# Shaping a minibinder against a Bacillales kinase-domain protein

The target is a phosphoribulokinase/uridine kinase domain-containing protein from Bacillales, possibly just one domain of it. The site spans helix, strand and loop, with hydrophobic side chains set among charged ones.

Target sequence: MIKRPRVLSVSGVSGGGKTTTIKHLIHRLDHAQALYFDDYEFENCPDICDWVEEGADYNAWVLSPLITDIQLLLKDQSLDYIVLDYPFAYLNDAVRNFIDLAFYIDTPLDIAMARRILRNEQKHAMHELQSDLKNYLARGRAAYLEMVKTVKTNSDVIIQGDLPTDLIVDRMIEELQKSAV

Starting minibinder, 72 residues: MRIFIYIYAKNKEELKNFRKKWPEIVPIVVIPQDEKNGKVKGLSIVDDLEEAKKLVKKAIEEGFEVEVEIRE

All structures and binding effects here are computed, and only experiments could confirm them.

At the start, binder I45 rests against target L72, K75 and D76. Nearby, binder R2 meets target K75, while binder F4 and R71 meet target D76. On the binder's first helix, K12, R19 and K20 form salt bridges with target D39, D69 and E41, respectively.

Each candidate is built from and compared with the template, the best design so far. Replacements always refer to the binder, and carry forward only when a candidate becomes the template.

## The sheet and the surface around target K75 and D76

The first candidate combines F4→M, I45→M and R71→T, and is predicted to bind more weakly. It has no reliable placement on the target. All the original side chains touch target D76, and threonine cannot reproduce arginine's salt bridge there, but the replacements' effects cannot be separated.

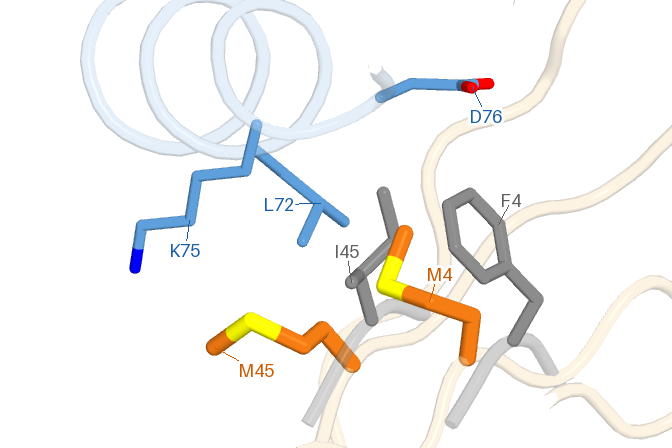
I45→M and F4→M beside target L72, K75 and D76, with old side chains gray, new ones orange and target residues blue. Only one of the repeated predictions is pictured each time, with dashes for its possible hydrogen bonds; some don't hold up in repeat predictions, and the text doesn't count them.

V30→R also gives a predicted loss. Binder V30, on the second strand, has no stable contact with the target, yet the candidate's docking becomes uncertain. Lost contacts cannot explain this; a long, charged side chain may disturb the strand or its approach to the target.

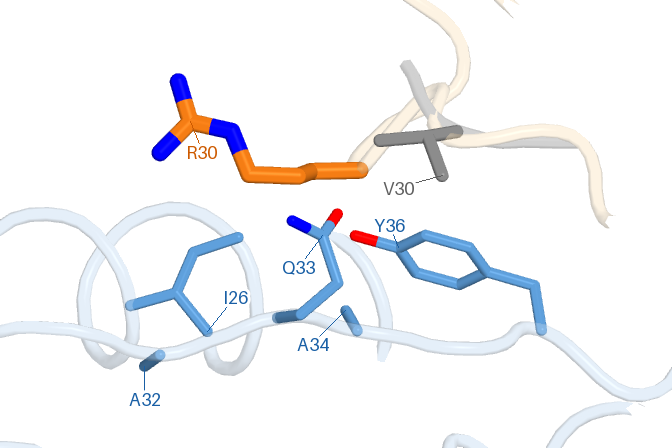
V30→R, overlaid on the template's pose, near target I26, Q33, A34 and Y36.

With R2→F, F4→D and K12→H, predicted binding is much weaker. No dependable complex emerges. Phenylalanine lacks arginine's hydrogen-bonding side chain, aspartate brings negative charge toward target D76, and mostly neutral histidine is a poor substitute in the salt bridge to target D39. Any of these could contribute.

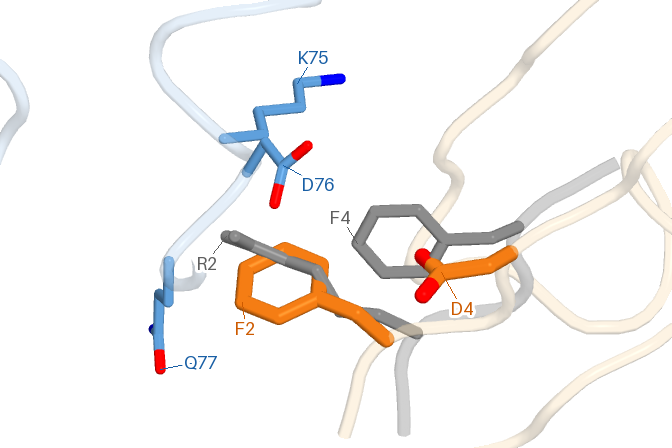
R2→F and F4→D beside target K75, D76 and Q77.

R2→Q, F4→L and I31→M leave predicted binding about the same. Binder Q2 keeps the hydrogen bond to the backbone of target K75, while L4 only grazes target D76. On the second strand, M31 sits more fully against target Q33 than isoleucine does, and binder D34 gains a hydrogen bond to that glutamine. Small gains and losses may cancel.

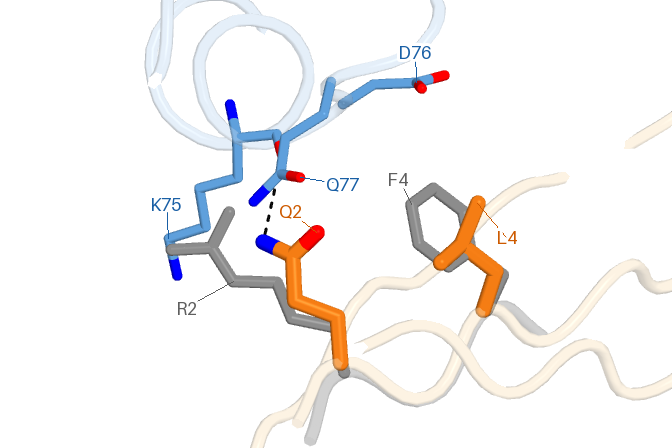
R2→Q and F4→L beside target K75, D76 and Q77.

A large predicted loss follows R2→Y, I28→E and S44→A. The binding mode is unresolved. In the template, binder loop residue I28 brushes target D69 and strand residue S44 brushes target L72. Glutamate might be repelled by D69, or tyrosine might spoil the contact with target K75.

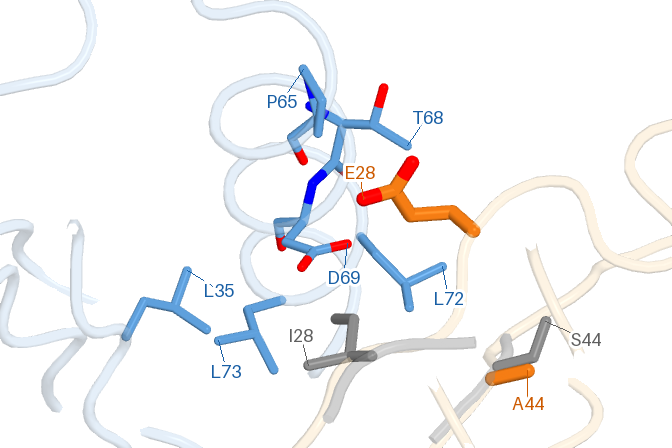
I28→E and S44→A, overlaid on the template's pose, near target T68, D69, L72 and L73.

## The strands and loop facing target Q33

I31→L is predicted to bind much more tightly and becomes the template. Where isoleucine skims target Q33, leucine settles against it. The binder's own Q33 gains hydrogen bonds to target Q33 and the backbone of target A34, and binder K16 now contacts target D39. Leucine branches one carbon farther from the backbone than isoleucine, which may let the whole surface seat better.

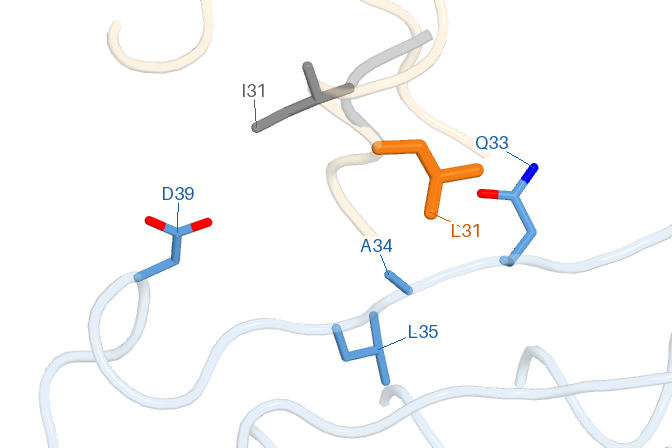
I31→L beside target Q33, A34, L35 and D39.

L43→K is predicted to bind more weakly. On the fourth strand, leucine lies against target L72; lysine instead reaches target L73 and forms a salt bridge with target D76. Binder V29 picks up L72, but binder Q33 loses its contact with target I26 and its hydrogen bond to target Q33. The new charge pair apparently does not repay those losses.

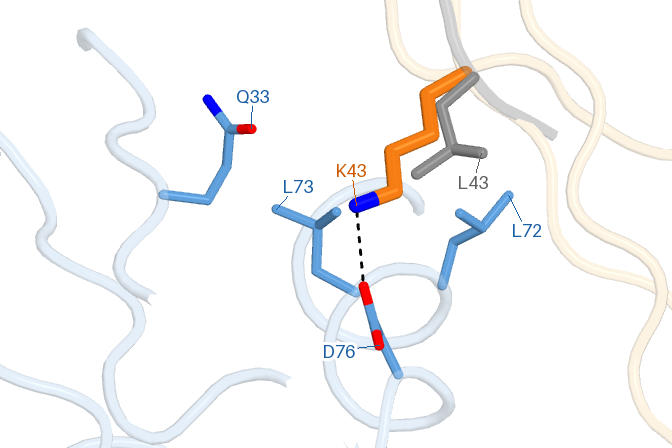
L43→K beside target Q33, L72, L73 and D76.

Q33→D in the binder's loop brings a predicted gain, making this the new template. Aspartate gives up glutamine's hydrogen bonds to target Q33 and A34 but stays against target I26. It also touches and hydrogen-bonds to target Y36, which binder P32 now meets as well. A short carboxylate is a good acceptor for a tyrosine hydroxyl and may help anchor the loop.

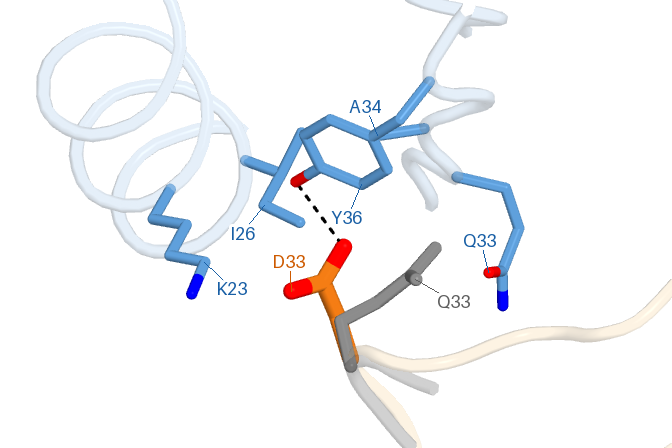
Binder Q33→D beside target K23, I26, Q33, A34 and Y36.

## The second helix and the strands near target L72

L49→I makes no appreciable difference to predicted binding. Neither side chain on this second-helix position has a lasting target contact, which fits a neutral result for so conservative a replacement.

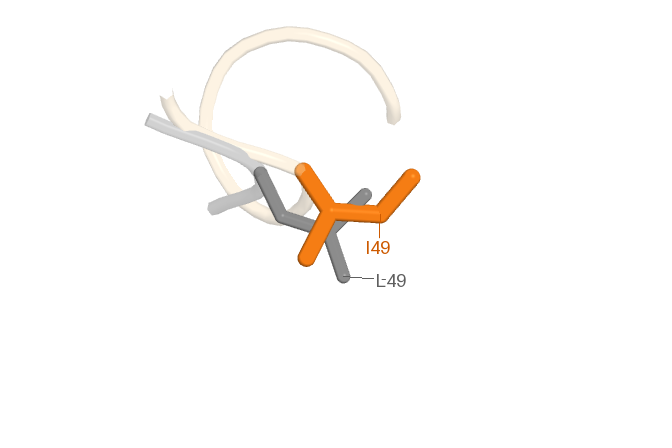
L49→I, with no target residue close enough to draw.

For L31→V, the predicted loss is large. Leucine's contact with target Q33 gives way to an uncertain docking. Valine is shorter and, like isoleucine, branches next to the backbone, suggesting that this position depends on reach and shape as well as hydrophobicity.

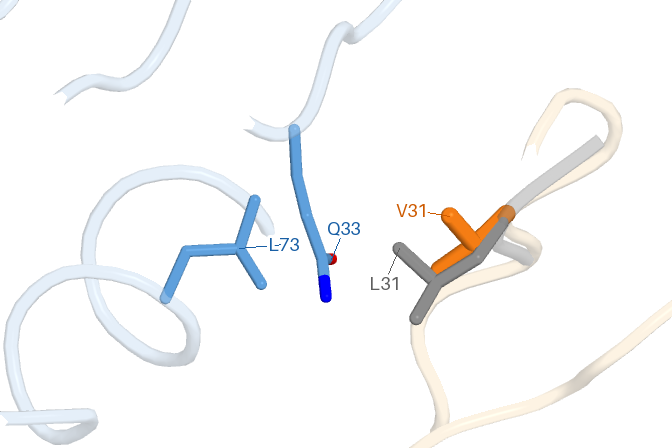
L31→V beside target Q33 and L73.

V29→L weakens predicted binding. On the second strand, valine touches target D69, L72 and L73, and leucine adds target L35. Elsewhere, however, binder K12 and K16 both lose hold of target D39. The extra bulk may tilt the binder, improving one patch at another's expense.

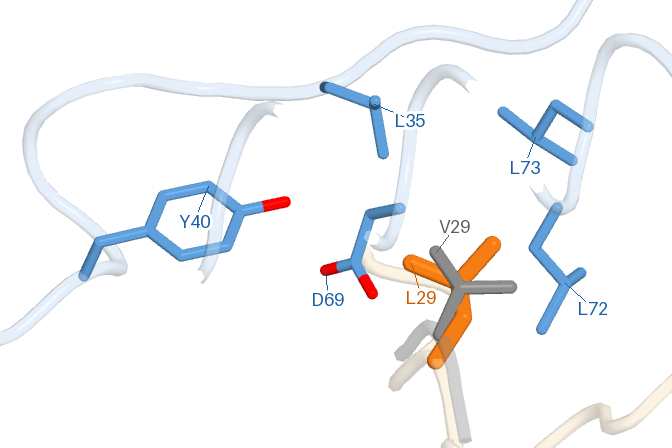
V29→L beside target L35, Y40, D69, L72 and L73.

P27→T leaves predicted binding essentially level, so proline stays for the next candidate. In this loop, proline rests on target T68, whereas threonine only skims target L72. Binder L31 gains contact with target L73 and binder D34 with target Q33, perhaps offsetting the change.

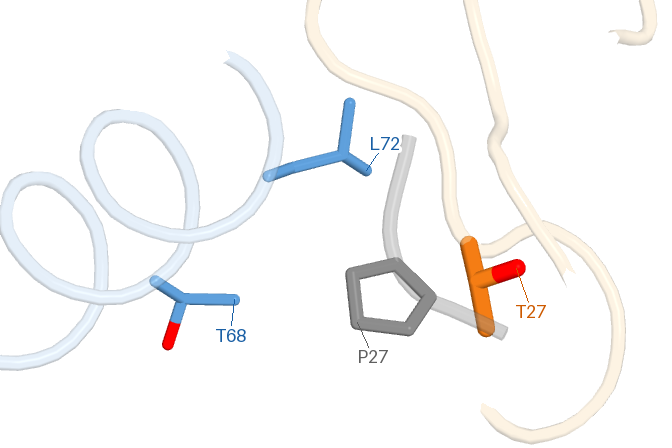
P27→T beside target T68 and L72.

Together, L31→Y, D34→Q and S44→Y are predicted to bind far more weakly. The candidate finds no convincing position on the target. Binder L31 and D34 both engage target Q33 in the template, so that region changes in size and charge at once, while tyrosine at 44 may crowd target L72. No single cause can be assigned.

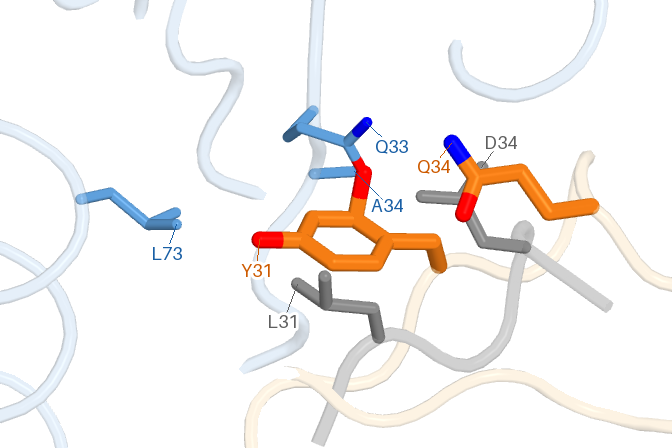
L31→Y and D34→Q beside target Q33, A34 and L73.

I45→T produces a large predicted loss. Isoleucine lies across target L72, K75 and D76, but with threonine the docking is no longer well defined. Threonine keeps the branching while being smaller and polar, so the branch alone seems insufficient.

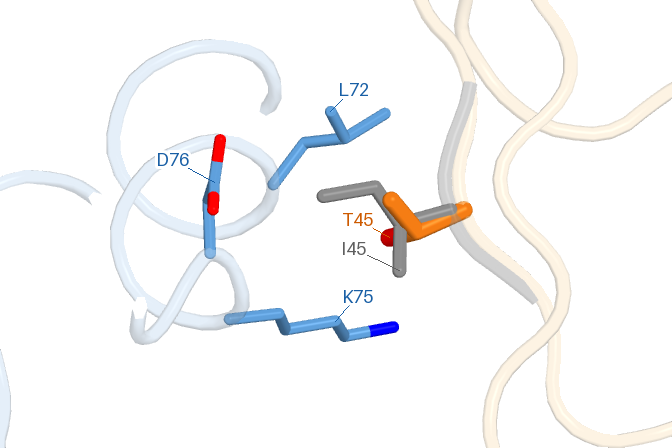
I45→T, overlaid on the template's pose, near target L72, K75 and D76.

I45→S is likewise predicted to bind much more weakly. Again no trustworthy complex forms. Serine offers still less hydrocarbon surface, and both results suggest that target L72 and the aliphatic stem of K75 favor a substantial nonpolar partner.

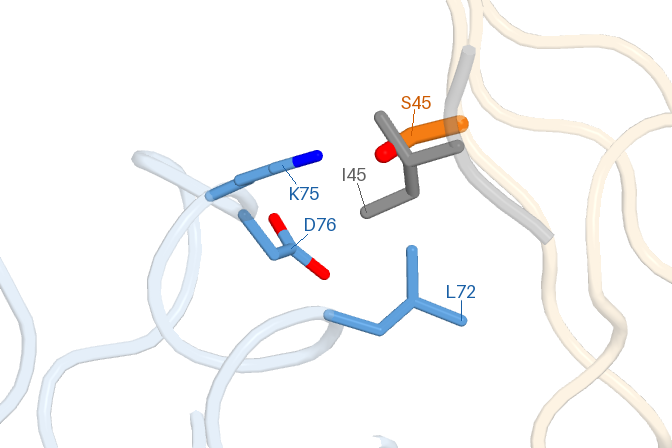
I45→S beside target L72, K75 and D76.

Predicted binding falls steeply with F4→S, S44→W and R71→N. The binder's placement is doubtful. Serine removes the ring beside target D76, asparagine cannot keep the salt bridge to it, and tryptophan adds bulk near target L72. Their individual costs are unknown.

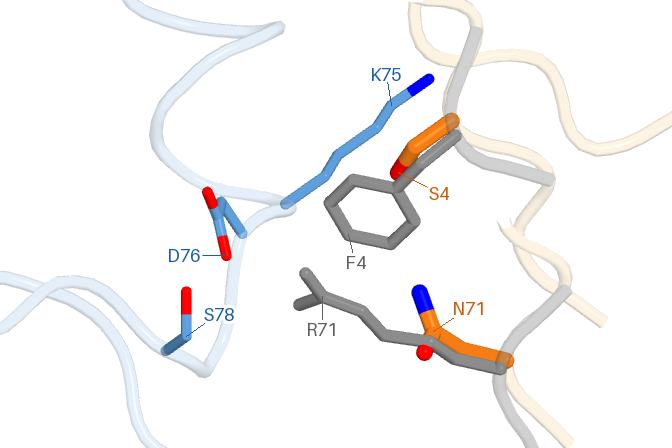
R71→N and F4→S, overlaid on the template's pose, near target K75, D76 and S78.

## The sheet's polar contacts and the loop at target Y36

The candidate carrying P27→T, L43→K and K54→E is predicted to bind more tightly, and all three replacements enter the template. Binder K43 trades leucine's contact with target L72 for contact with L73, a salt bridge to D76 and a hydrogen bond to target Q33. Binder T27 leaves target T68 and grazes L72, while second-helix position 54 stays out of steady contact.

Alone, P27→T is neutral, and L43→K gives a predicted loss in the earlier template with glutamine at binder position 33. Lysine may fit better now that this residue is aspartate, but K54→E is never tested alone, so the gain belongs to the combination.

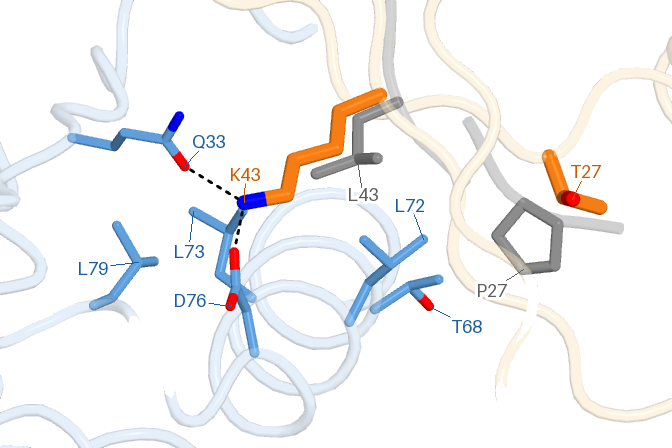
L43→K and P27→T beside target Q33, T68, L72, L73 and D76.

D33→L causes a large predicted loss. In this template, binder D33 forms a salt bridge with target K23, hydrogen-bonds to target Y36 and touches target I26. Leucine holds no steady contact, binder P32 leaves Y36, and binder K16 loses target D39. The carboxylate's polar interactions probably help position more than just this loop.

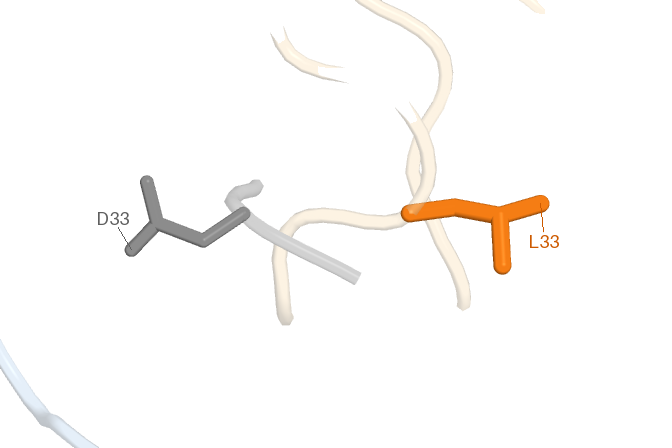
D33→L, with the old binder overlaid on the new pose and no target residue close enough to draw.

## What the target wants from a binder

The best design carries P27→T, I31→L, Q33→D, L43→K and K54→E. It is predicted to bind much more tightly than the starting design, with a confidently modelled interface.

Final sequence: MRIFIYIYAKNKEELKNFRKKWPEIVTIVVLPDDEKNGKVKGKSIVDDLEEAKELVKKAIEEGFEVEVEIRE

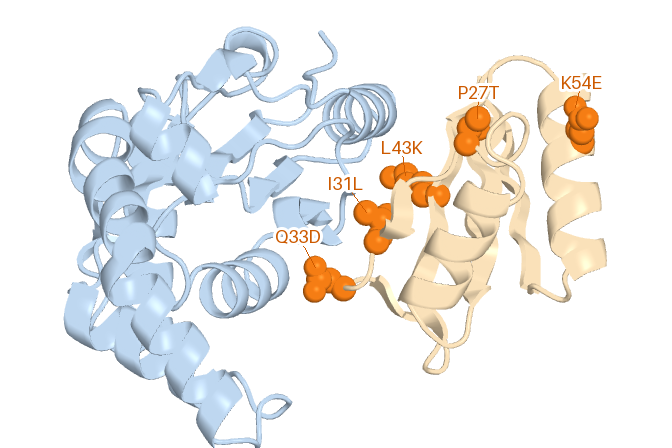
The whole final complex, with the target pale blue, the binder pale orange and side chains that differ from the start as orange spheres.

The predictions favor closely fitted hydrophobic side chains on the binder's sheet: L31 against target Q33, I45 across target L72, K75 and D76, and compact V29 against target D69, L72 and L73. In the loop, they favor aspartate at binder position 33, facing target K23 and Y36, with binder P32 also on Y36 and binder D34 hydrogen-bonded to target Q33.

Positive side chains meet the target's acidic ones. Binder K12 and K16 pair with target D39, R19 with D69, K20 with E41, and K43 and R71 with D76. Binder R2 and F4 add contacts at target K75 and D76. Most of these are not tested singly, and the value of K43 appears to depend on its surroundings.

The predictions argue against small polar residues at binder position 45, valine or isoleucine at 31, and leucine at 29 or 33. They also disfavor arginine at 30 and, less certainly, bulky aromatics at 44. Above all, they favor judging a new contact by what happens to the rest of the interface.